# A minibinder at the strand and helix of a Nocardioides LysM protein

A tryptophan sits on a β-strand of the target, a LysM domain-containing protein from Nocardioides, offering both a broad ring to lean on and a backbone to pair with. The starting design, a 76-residue minibinder, is modelled against this site.

Target sequence: MLKVEQIPGTLASDISLRRPRDRLGVAHSAGKDSGTQGRRVRLKTSARSGSYTRQTGTGPISGGELMGLITDVRVRQPAKHDLVGRRFVVTGIGNGFEGTIGIRVLDARGRVLVTDFAQSSGGMAGIGEFSTRITVPDPPRDGSRLTLQVFGDNPGLPDEGPSPGFNLREVEIIMFADLQGWLLYRVEPGDTLSGIVRKVKDFGRVTARQIVAANPRIADPDHIEVGWRLRIPLRG

Starting binder: MSLTKEDWEKLDKMSLEEAKEYLKEKLKEFGIDKDDIDAGKTPNGQFYFEVNVLKDIKLFAQIYRFFLNKLKKEEE

Computed backbone of the complex, before any changes:
Amino acid sequence: MLKVEQIPGTLASDISLRRPRDRLGVAHSAGKDSGTQGRRVRLKTSARSGSYTRQTGTGPISGGELMGLITDVRVRQPAKHDLVGRRFVVTGIGNGFEGTIGIRVLDARGRVLVTDFAQSSGGMAGIGEFSTRITVPDPPRDGSRLTLQVFGDNPGLPDEGPSPGFNLREVEIIMFADLQGWLLYRVEPGDTLSGIVRKVKDFGRVTARQIVAANPRIADPDHIEVGWRLRIPLRG
Amino acid sequence: MSLTKEDWEKLDKMSLEEAKEYLKEKLKEFGIDKDDIDAGKTPNGQFYFEVNVLKDIKLFAQIYRFFLNKLKKEEE
């Protein structure tokens, strides 16, 4: 079938296949978590609007550990430089306080556009799977680079203000608020970005700037090479 | 090469799986294969279409829009 199963996808494009590898994130999750040391009581904080609550844990962290729990967070979706619409799914594995996974989307200036939460299937007992749908209510313009942050929840103590989460992971994503779909377009001899825009107009609307934004390998809009496979973000 | 008005009317009434099979057979009748149009899925589950835009581009655009509309209806 043309959609998926009858025409097997030959996915040779590295642009679409790069997965986050957590080779460098381990040091930050282990070395800086001073908030774990001070918590003795789980309390709901009035400054938080999420679904999580602070509850009494067993044993204070300053006098012990997180009950010997192994902690981690890994994001499966979206991957680095994925195109996302205003609504998209965030999936992965992890744990956090009361099983809660924190999620934030930041703009390029570091401002928080949305905060949300997911529940890990492992609860407080261990690492489990999570999946949730995020909505960015006032998305920035098409092509904007955003940072998805995913972390194990750490609500902090009352009146201490916000505390950092555990095992913070960041994924750079590219916003196309009204994304309906995209074409994988193979650059042909004589192509220019403006020419490609004209060639694909019957599929949907796109600008050359949007093609550049959707394809980080394009350093110079006037230089595309034959054989490149470009993601063409289309609006209806 | 094009699908008739009757073809599109039938497709609009079909489920996604029925439409896939119908279009597969019609495209075979036109001699169209995976080198002309292909669909794929990234490891993250995003759908995309790869098309030979030098061949039958209007038909491919109609097929693309048809599947986008079917996918939207399934997500409702």
């Amino acid at each position: 079938m043309l959609k998926v199963e009858q025409i097997p996808g030959t996915l040779a494009s590295d642009i679409s296949l790069r997965r986050p590898r957590d080779r460098l994130g381990v040091a930050h999750s282990a070395g800086k978590d001073s908030g774990t040391q001070g918590r003795r009581v789980r309390l709901k904080t009035s400054a938080r609007s999420g679904s999580y609550t602070r509850q009494t844990g067993t044993g204070p962290i300053s006098g012990g550990e997180l009950m010997g729990l192994i902690t981690d967070v890994r994001v499966r979706q979206p991957a680095k430089h994925d195109l996302v619409g205003r609504r998209f799914v965030v999936t992965g594995i992890g744990n956090g306080f009361e099983g809660t996974i924190g999620i934030r989307v930041l703009d390029a200036r570091g401002r928080v556009l949305v905060t949300d939460f997911a529940q890990s299937s492992g609860g407080m007992a261990g690492i489990g799977e999570f999946s949730t749908r995020i909505t960015v209510p006032d998305p920035p313009r098409d092509g904007s680079r955003l940072t998805l942050q995913v972390f194990g929840d750490n609500p902090g103590l009352p009146d201490e203000g916000p505390s950092p989460g555990f095992n913070l992971r960041e994924v750079e994503i590219i916003m196309f608020a009204d994304l309906q779909g995209w074409l994988l377009y193979r650059v042909e001899p004589g192509d220019t970005l403006s020419g490609i825009v004209r060639k694909v107009k019957d599929f949907g609307r796109v600008t050359a700037r949007q093609i550049v934004a959707a394809n980080p390998r394009i350093a110079d809009p006037d230089h595309i090479e034959v054989g490149w496979r470009l993601r063409i973000p289309l609006r209806g | 090469m094009s699908l008739t008005k009757e073809d599109w009317e039938k497709l609009d009434k079909m489920s996604l799986e029925e439409a896939k099979e119908y279009l597969k057979e019609k495209l075979k009748e036109f001699g169209i294969d995976k080198d002309d149009i292909d669909a794929g899925k990234t490891p993250n589950g995003q759908f995309y279409f790869e098309v030979n835009v030098l061949k039958d581009i209007k038909l491919f655009a109609q097929i693309y829009r048809f599947f986008l509309n079917k996918l939207k209806k399934e997500e409702e």

All structures and binding changes here come from computation, and none is measured at the bench.

At the start, binder strand 2 pairs with target W182 and L184 through the backbone of F49, and binder E50 forms a salt bridge with target R229. Binder helix 3 lies across target D202 and F203, at the end of a target helix. Each mutant is made from the baseline, meaning the best design so far, and is compared with it. All replacements are in the binder.

## Helix 3 and strand 2

In comparison to the baseline, the binder carrying L16Y+I37W+A61K shows a predicted loss of affinity. Binder positions 16, in helix 2, and 37, in strand 1, have no lasting contact with the target before or after. In helix 3, A61 rests on target D202 and F203, whereas K61 keeps only D202, and the binder moves. A long, charged chain may fit poorly beside that ring, but the loss cannot be assigned to any one replacement.

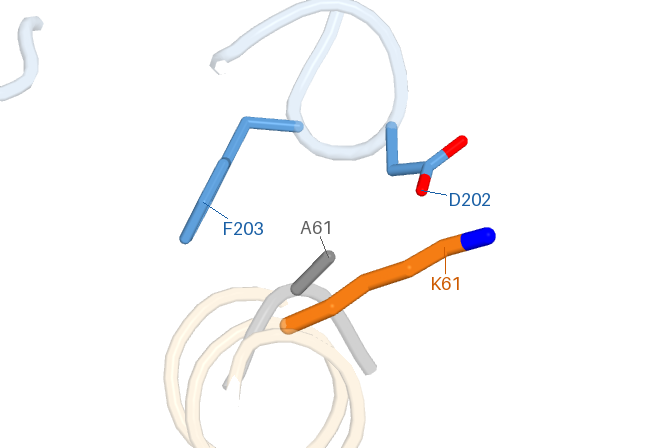
A61K beside target D202 and F203, with the old side chain in gray, the new one in orange and target residues in blue. The close-ups each come from a single predicted structure, whose polar contacts are dashed; the description keeps to bonds found in a majority of the models.

Think of F47I+L54K+I57K as a large downgrade to predicted binding. In the baseline, F47 in strand 2 grazes target W182, loop residue L54 leans on target K199, and I57 in helix 3 brushes target K199 and F203. The mutant cannot be placed reliably, so its contacts are unknown. Two new lysines near target K199 could bring charge repulsion, though their effect is not separated from that of the lost ring.

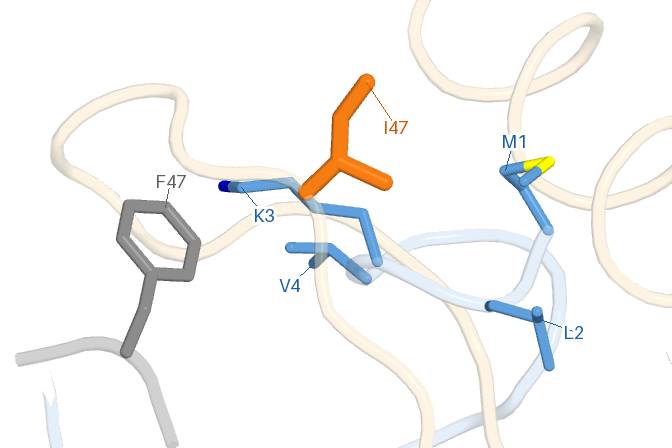
F47I with target M1, L2, K3 and V4, the mutant overlaid on the baseline pose.

Here F49W is examined, and modelled binding is greatly diminished by it. Binder F49 supplies backbone hydrogen bonds to target W182 and L184, while the mutant has no dependable bound arrangement. Tryptophan offers the same backbone groups, so the likely trouble is its larger ring, which may keep the two strands apart.

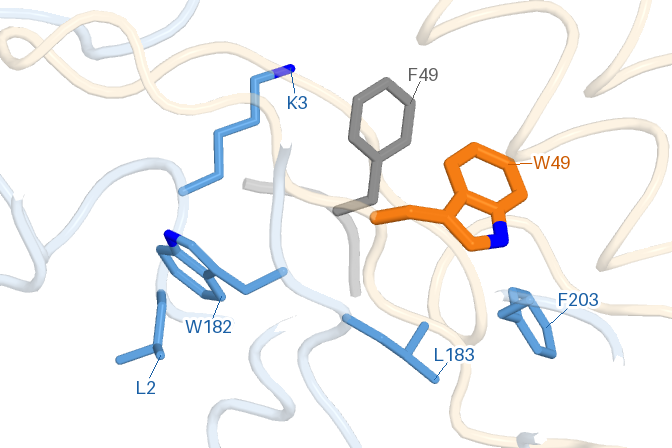
F49W among target L2, K3, W182, L183 and F203.

## The loops and strand 1

P43Q is predicted to disfavor complex formation. Binder P43, in the loop before strand 2, only skims target Q77. Q43 lies against Q77 and hydrogen-bonds to it, and the binder shifts. The added contact does not explain the loss. Perhaps proline's rigid backbone is worth more to this loop than a new hydrogen bond.

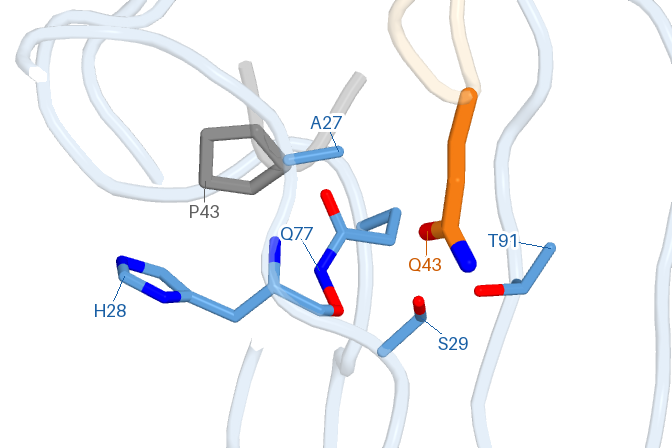
P43Q near target H28, Q77 and T91, with the baseline binder overlaid on the new pose.

Compared with the baseline, the binder carrying K34R+L54V+A61P shows a loss of computed affinity. Binder loop position 34 stays out of steady contact. Shortening L54 to valine removes its contact with target K199, while P61 still meets target D202 and F203 in an altered pose. Either the shorter reach at 54 or proline's strain on helix 3 could contribute.

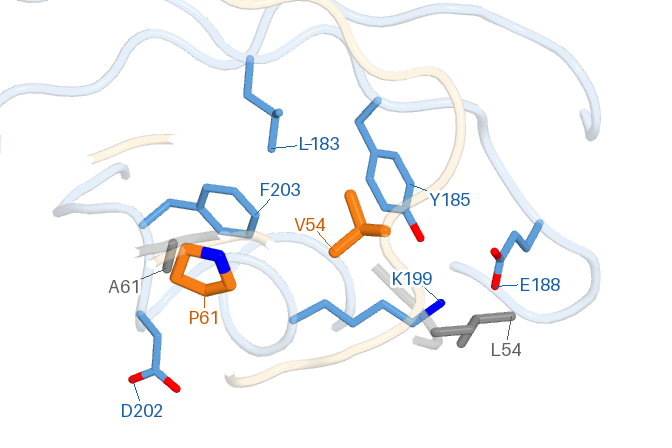
A61P and L54V with target residues including Y185, K199, D202 and F203.

Think of I37R as a severe downgrade to expected binding. Neither side chain at this strand 1 position holds on to the target, yet the binder moves and its K72 gains a hydrogen bond to target Q180. The contacts leave the loss unexplained. One possibility is that isoleucine, which suits β-strands, supports the binder's own fold. The starting design remains the baseline.

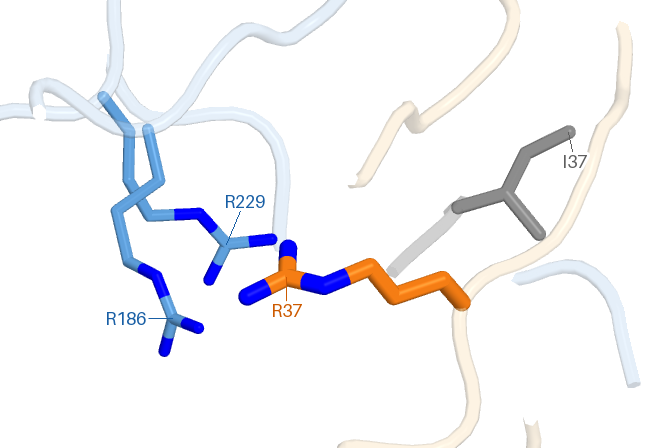
I37R with target R186 and R229, the baseline binder superimposed on the new pose.

## The paired strand and the F203 patch

Here F49M+I57P+F60L is examined, and predicted binding is enhanced by it. Binder M49 keeps the backbone bonds to target W182 and L184 and adds packing against target L183 as the pose adjusts. In helix 3, P57 brushes target K199 and F203 as isoleucine does, and L60 takes over the contact of F60 with target F203. Flexible methionine may settle beside the paired strands more easily than a ring, which would also fit the F49W result, but its share of the gain is not isolated. All three replacements enter the baseline.

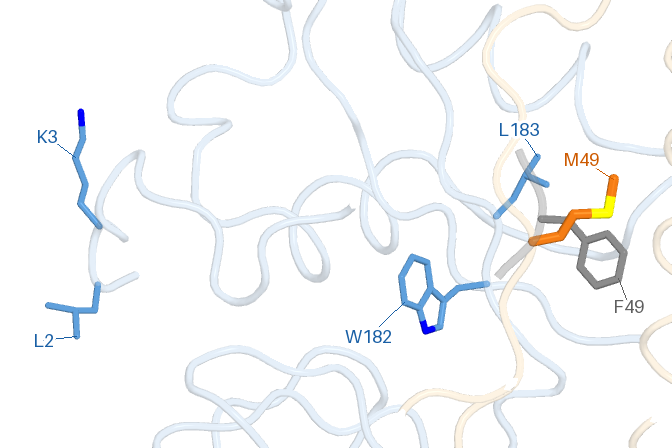
F49M next to target L2, K3, W182 and L183.

Y48L is expected to disfavor complex formation. At this strand 2 position, tyrosine and leucine both lie against target W182, so the partner is unchanged. A flat aromatic ring plausibly covers the tryptophan better than a branched aliphatic chain. Y48 stays.

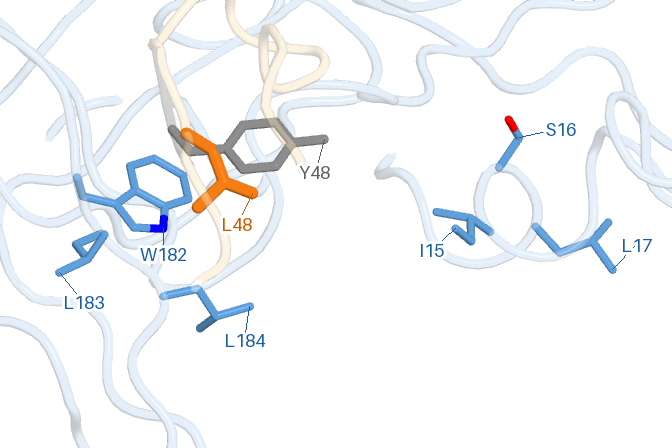
Y48L with target residues including I15, L17, W182 and L184.

In comparison to the baseline, the binder carrying A61M shows a large loss of predicted affinity. M61 still touches target D202 and F203, but the binder is displaced. Its L54 leaves target F203, its R65 loses the hydrogen bond to the backbone of target D202, and its L68 leaves target Q180. This single replacement suggests that alanine's small size lets helix 3 sit close enough for its neighbors to reach their partners. That fits the earlier lysine and proline mutants too.

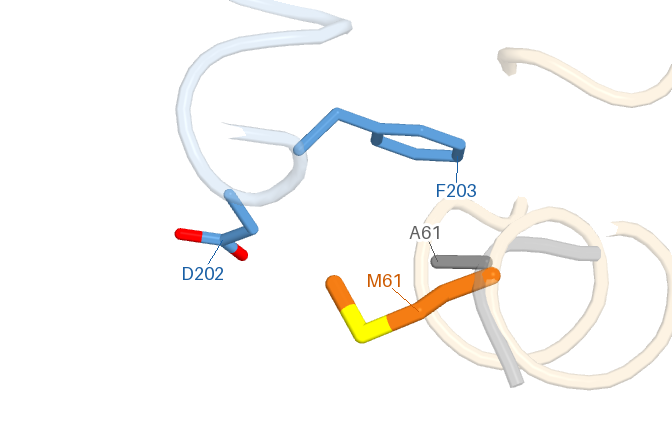
A61M facing target D202 and F203.

Think of V51A as a downgrade to modelled binding. Binder V51, in strand 2, nestles against target L183 and pairs its backbone with target L184. Alanine keeps the pairing but loses L183, so the missing hydrophobic contact is the probable cost. V51 is retained.

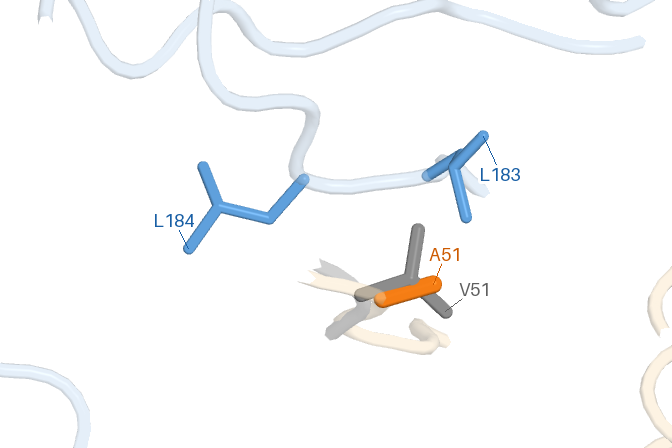
V51A alongside target L183 and L184.

## Along helix 3

Here L16V+R65K+E74Q is examined, and computed binding is sharply diminished by it. Binder L16 in helix 2 and E74 in helix 3 have no persistent target partner, whereas R65 hydrogen-bonds to the backbone of target D202. No trustworthy placement emerges for the mutant. Lysine keeps the charge but lacks arginine's reach and its flat array of hydrogen-bond donors. That may matter, although L16V could also disturb the fold.

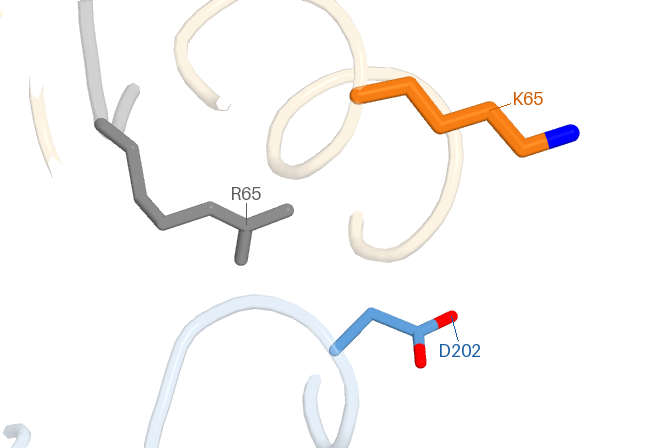
R65K near target D202, with the mutant overlaid on the baseline pose.

F67L is predicted to favor complex formation. Neither residue at this helix 3 position steadily touches the target, but the binder reseats itself. Its V51 gains backbone pairing with target R186, its L54 gains a backbone hydrogen bond to target E188, and its Y64 meets target G181. In exchange, binder N44 gives up target P78 and D82, and binder F47 leaves target G181. The effect appears indirect: a smaller side chain may alter the binder's internal packing and let the strand pairing extend. F67L joins the baseline.

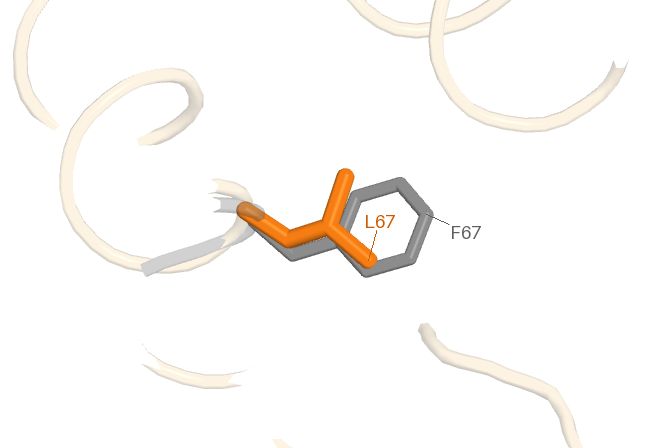
F67L in the binder, with no target residue near enough to be drawn.

## Strand 2 and its flanks

Relative to the baseline, the binder carrying N52M shows a steep loss of expected affinity. N52, in the loop after strand 2, lightly touches target R186, E188 and R229. M52 lies against R186 and makes a backbone hydrogen bond to it, but the pose changes and binder Y64 loses target G181 and L183. A long, nonpolar chain may suit this charged patch poorly, and its local contacts seem to come at the expense of helix 3.

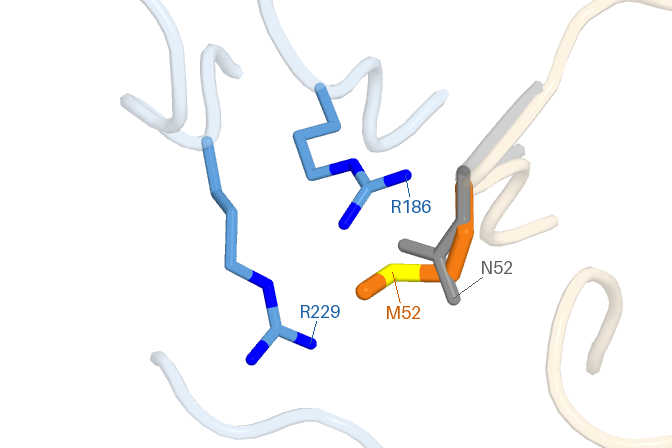
N52M beside target R186 and R229.

Think of K41R+Y48M+R65E as a major downgrade to predicted binding. Binder position 41, in strand 1, has no steady partner either way, and M48 keeps the contact with target W182 without an aromatic ring. E65 loses the bond to the backbone of target D202, as expected of a side chain that cannot donate to a carbonyl and may be repelled by aspartate.

The binder also shifts. Its N44, Q46 and V51 pick up target D82, W182 and L183, respectively, while the contacts gained with F67L disappear. Both Y48M and R65E are plausible causes, and this mutant cannot separate them.

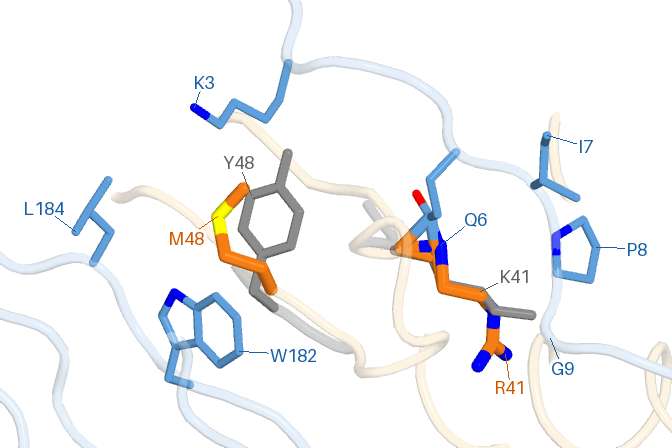
Y48M and K41R with target residues including Q6, P8, W182 and L184.

Here D38Q+V53G+A61I is examined, and modelled binding is strongly diminished by it. In strand 1, Q38 newly grazes target L2, K3 and E5. Loop residue G53 makes a backbone hydrogen bond to target E188, which valine only skims, and I61 stays on target D202 and F203.

In the shifted pose, binder P43, N44 and V51 gain target P8, Q77 and L183, respectively. However, binder L54 loses its bond to target E188, and binder Y64 loses target G181 and L183. Crowding at position 61 would echo A61M, though glycine may also loosen the loop. The baseline is kept.

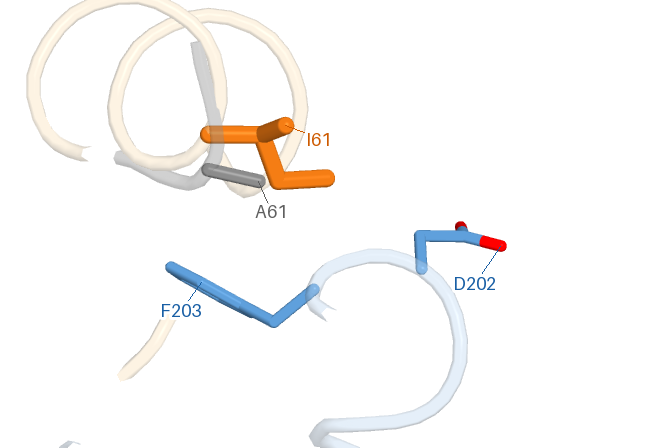
A61I against target D202 and F203.

## The whole interface

The best design carries F49M+I57P+F60L+F67L. It is predicted to bind far better than the starting design, and its interface is modelled with confidence.

Final binder: MSLTKEDWEKLDKMSLEEAKEYLKEKLKEFGIDKDDIDAGKTPNGQFYMEVNVLKDPKLLAQIYRFLLNKLKKEEE

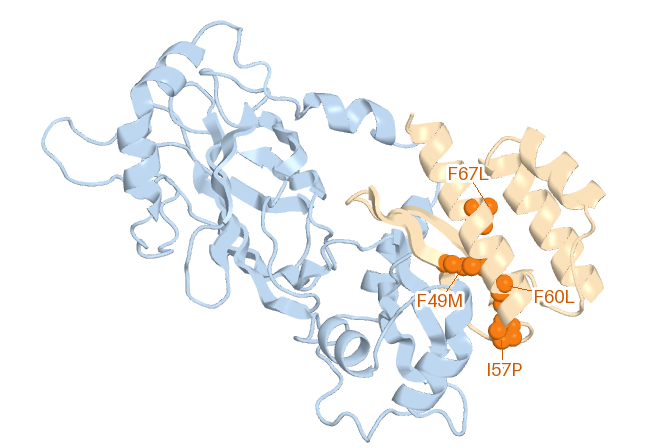
The final complex, with the target in pale blue, the binder in pale orange and side chains that differ from the start as orange spheres.

The predictions favor a binder that extends the target's sheet, with the backbones of binder F47, M49 and V51 pairing along target W182, L184 and R186. On that binder strand they favor an aromatic ring at 48 and valine over alanine at 51. Flexible methionine fits at 49, although it is tested only in combination. Binder E50 adds a salt bridge to target R229, and the long hydrophobic L54 reaches target Y185, K199 and F203.

They also favor a helix seated close to target F203, with small alanine at binder position 61 between hydrophobic L60 and aromatic Y64. Binder R65 serves as a hydrogen-bond donor to the backbone of target D202, and binder L68 and K72 engage target Q180. Away from direct contact, leucine is preferred to phenylalanine at binder position 67.

In the binder, the predictions argue against tryptophan at 49, added bulk at 61, arginine at 37, glutamine at 43 and methionine at 52. Less directly, they argue against giving up L54 or R65. New contacts at the rim bring no predicted benefit in mutants that also lose strand pairing or helix packing.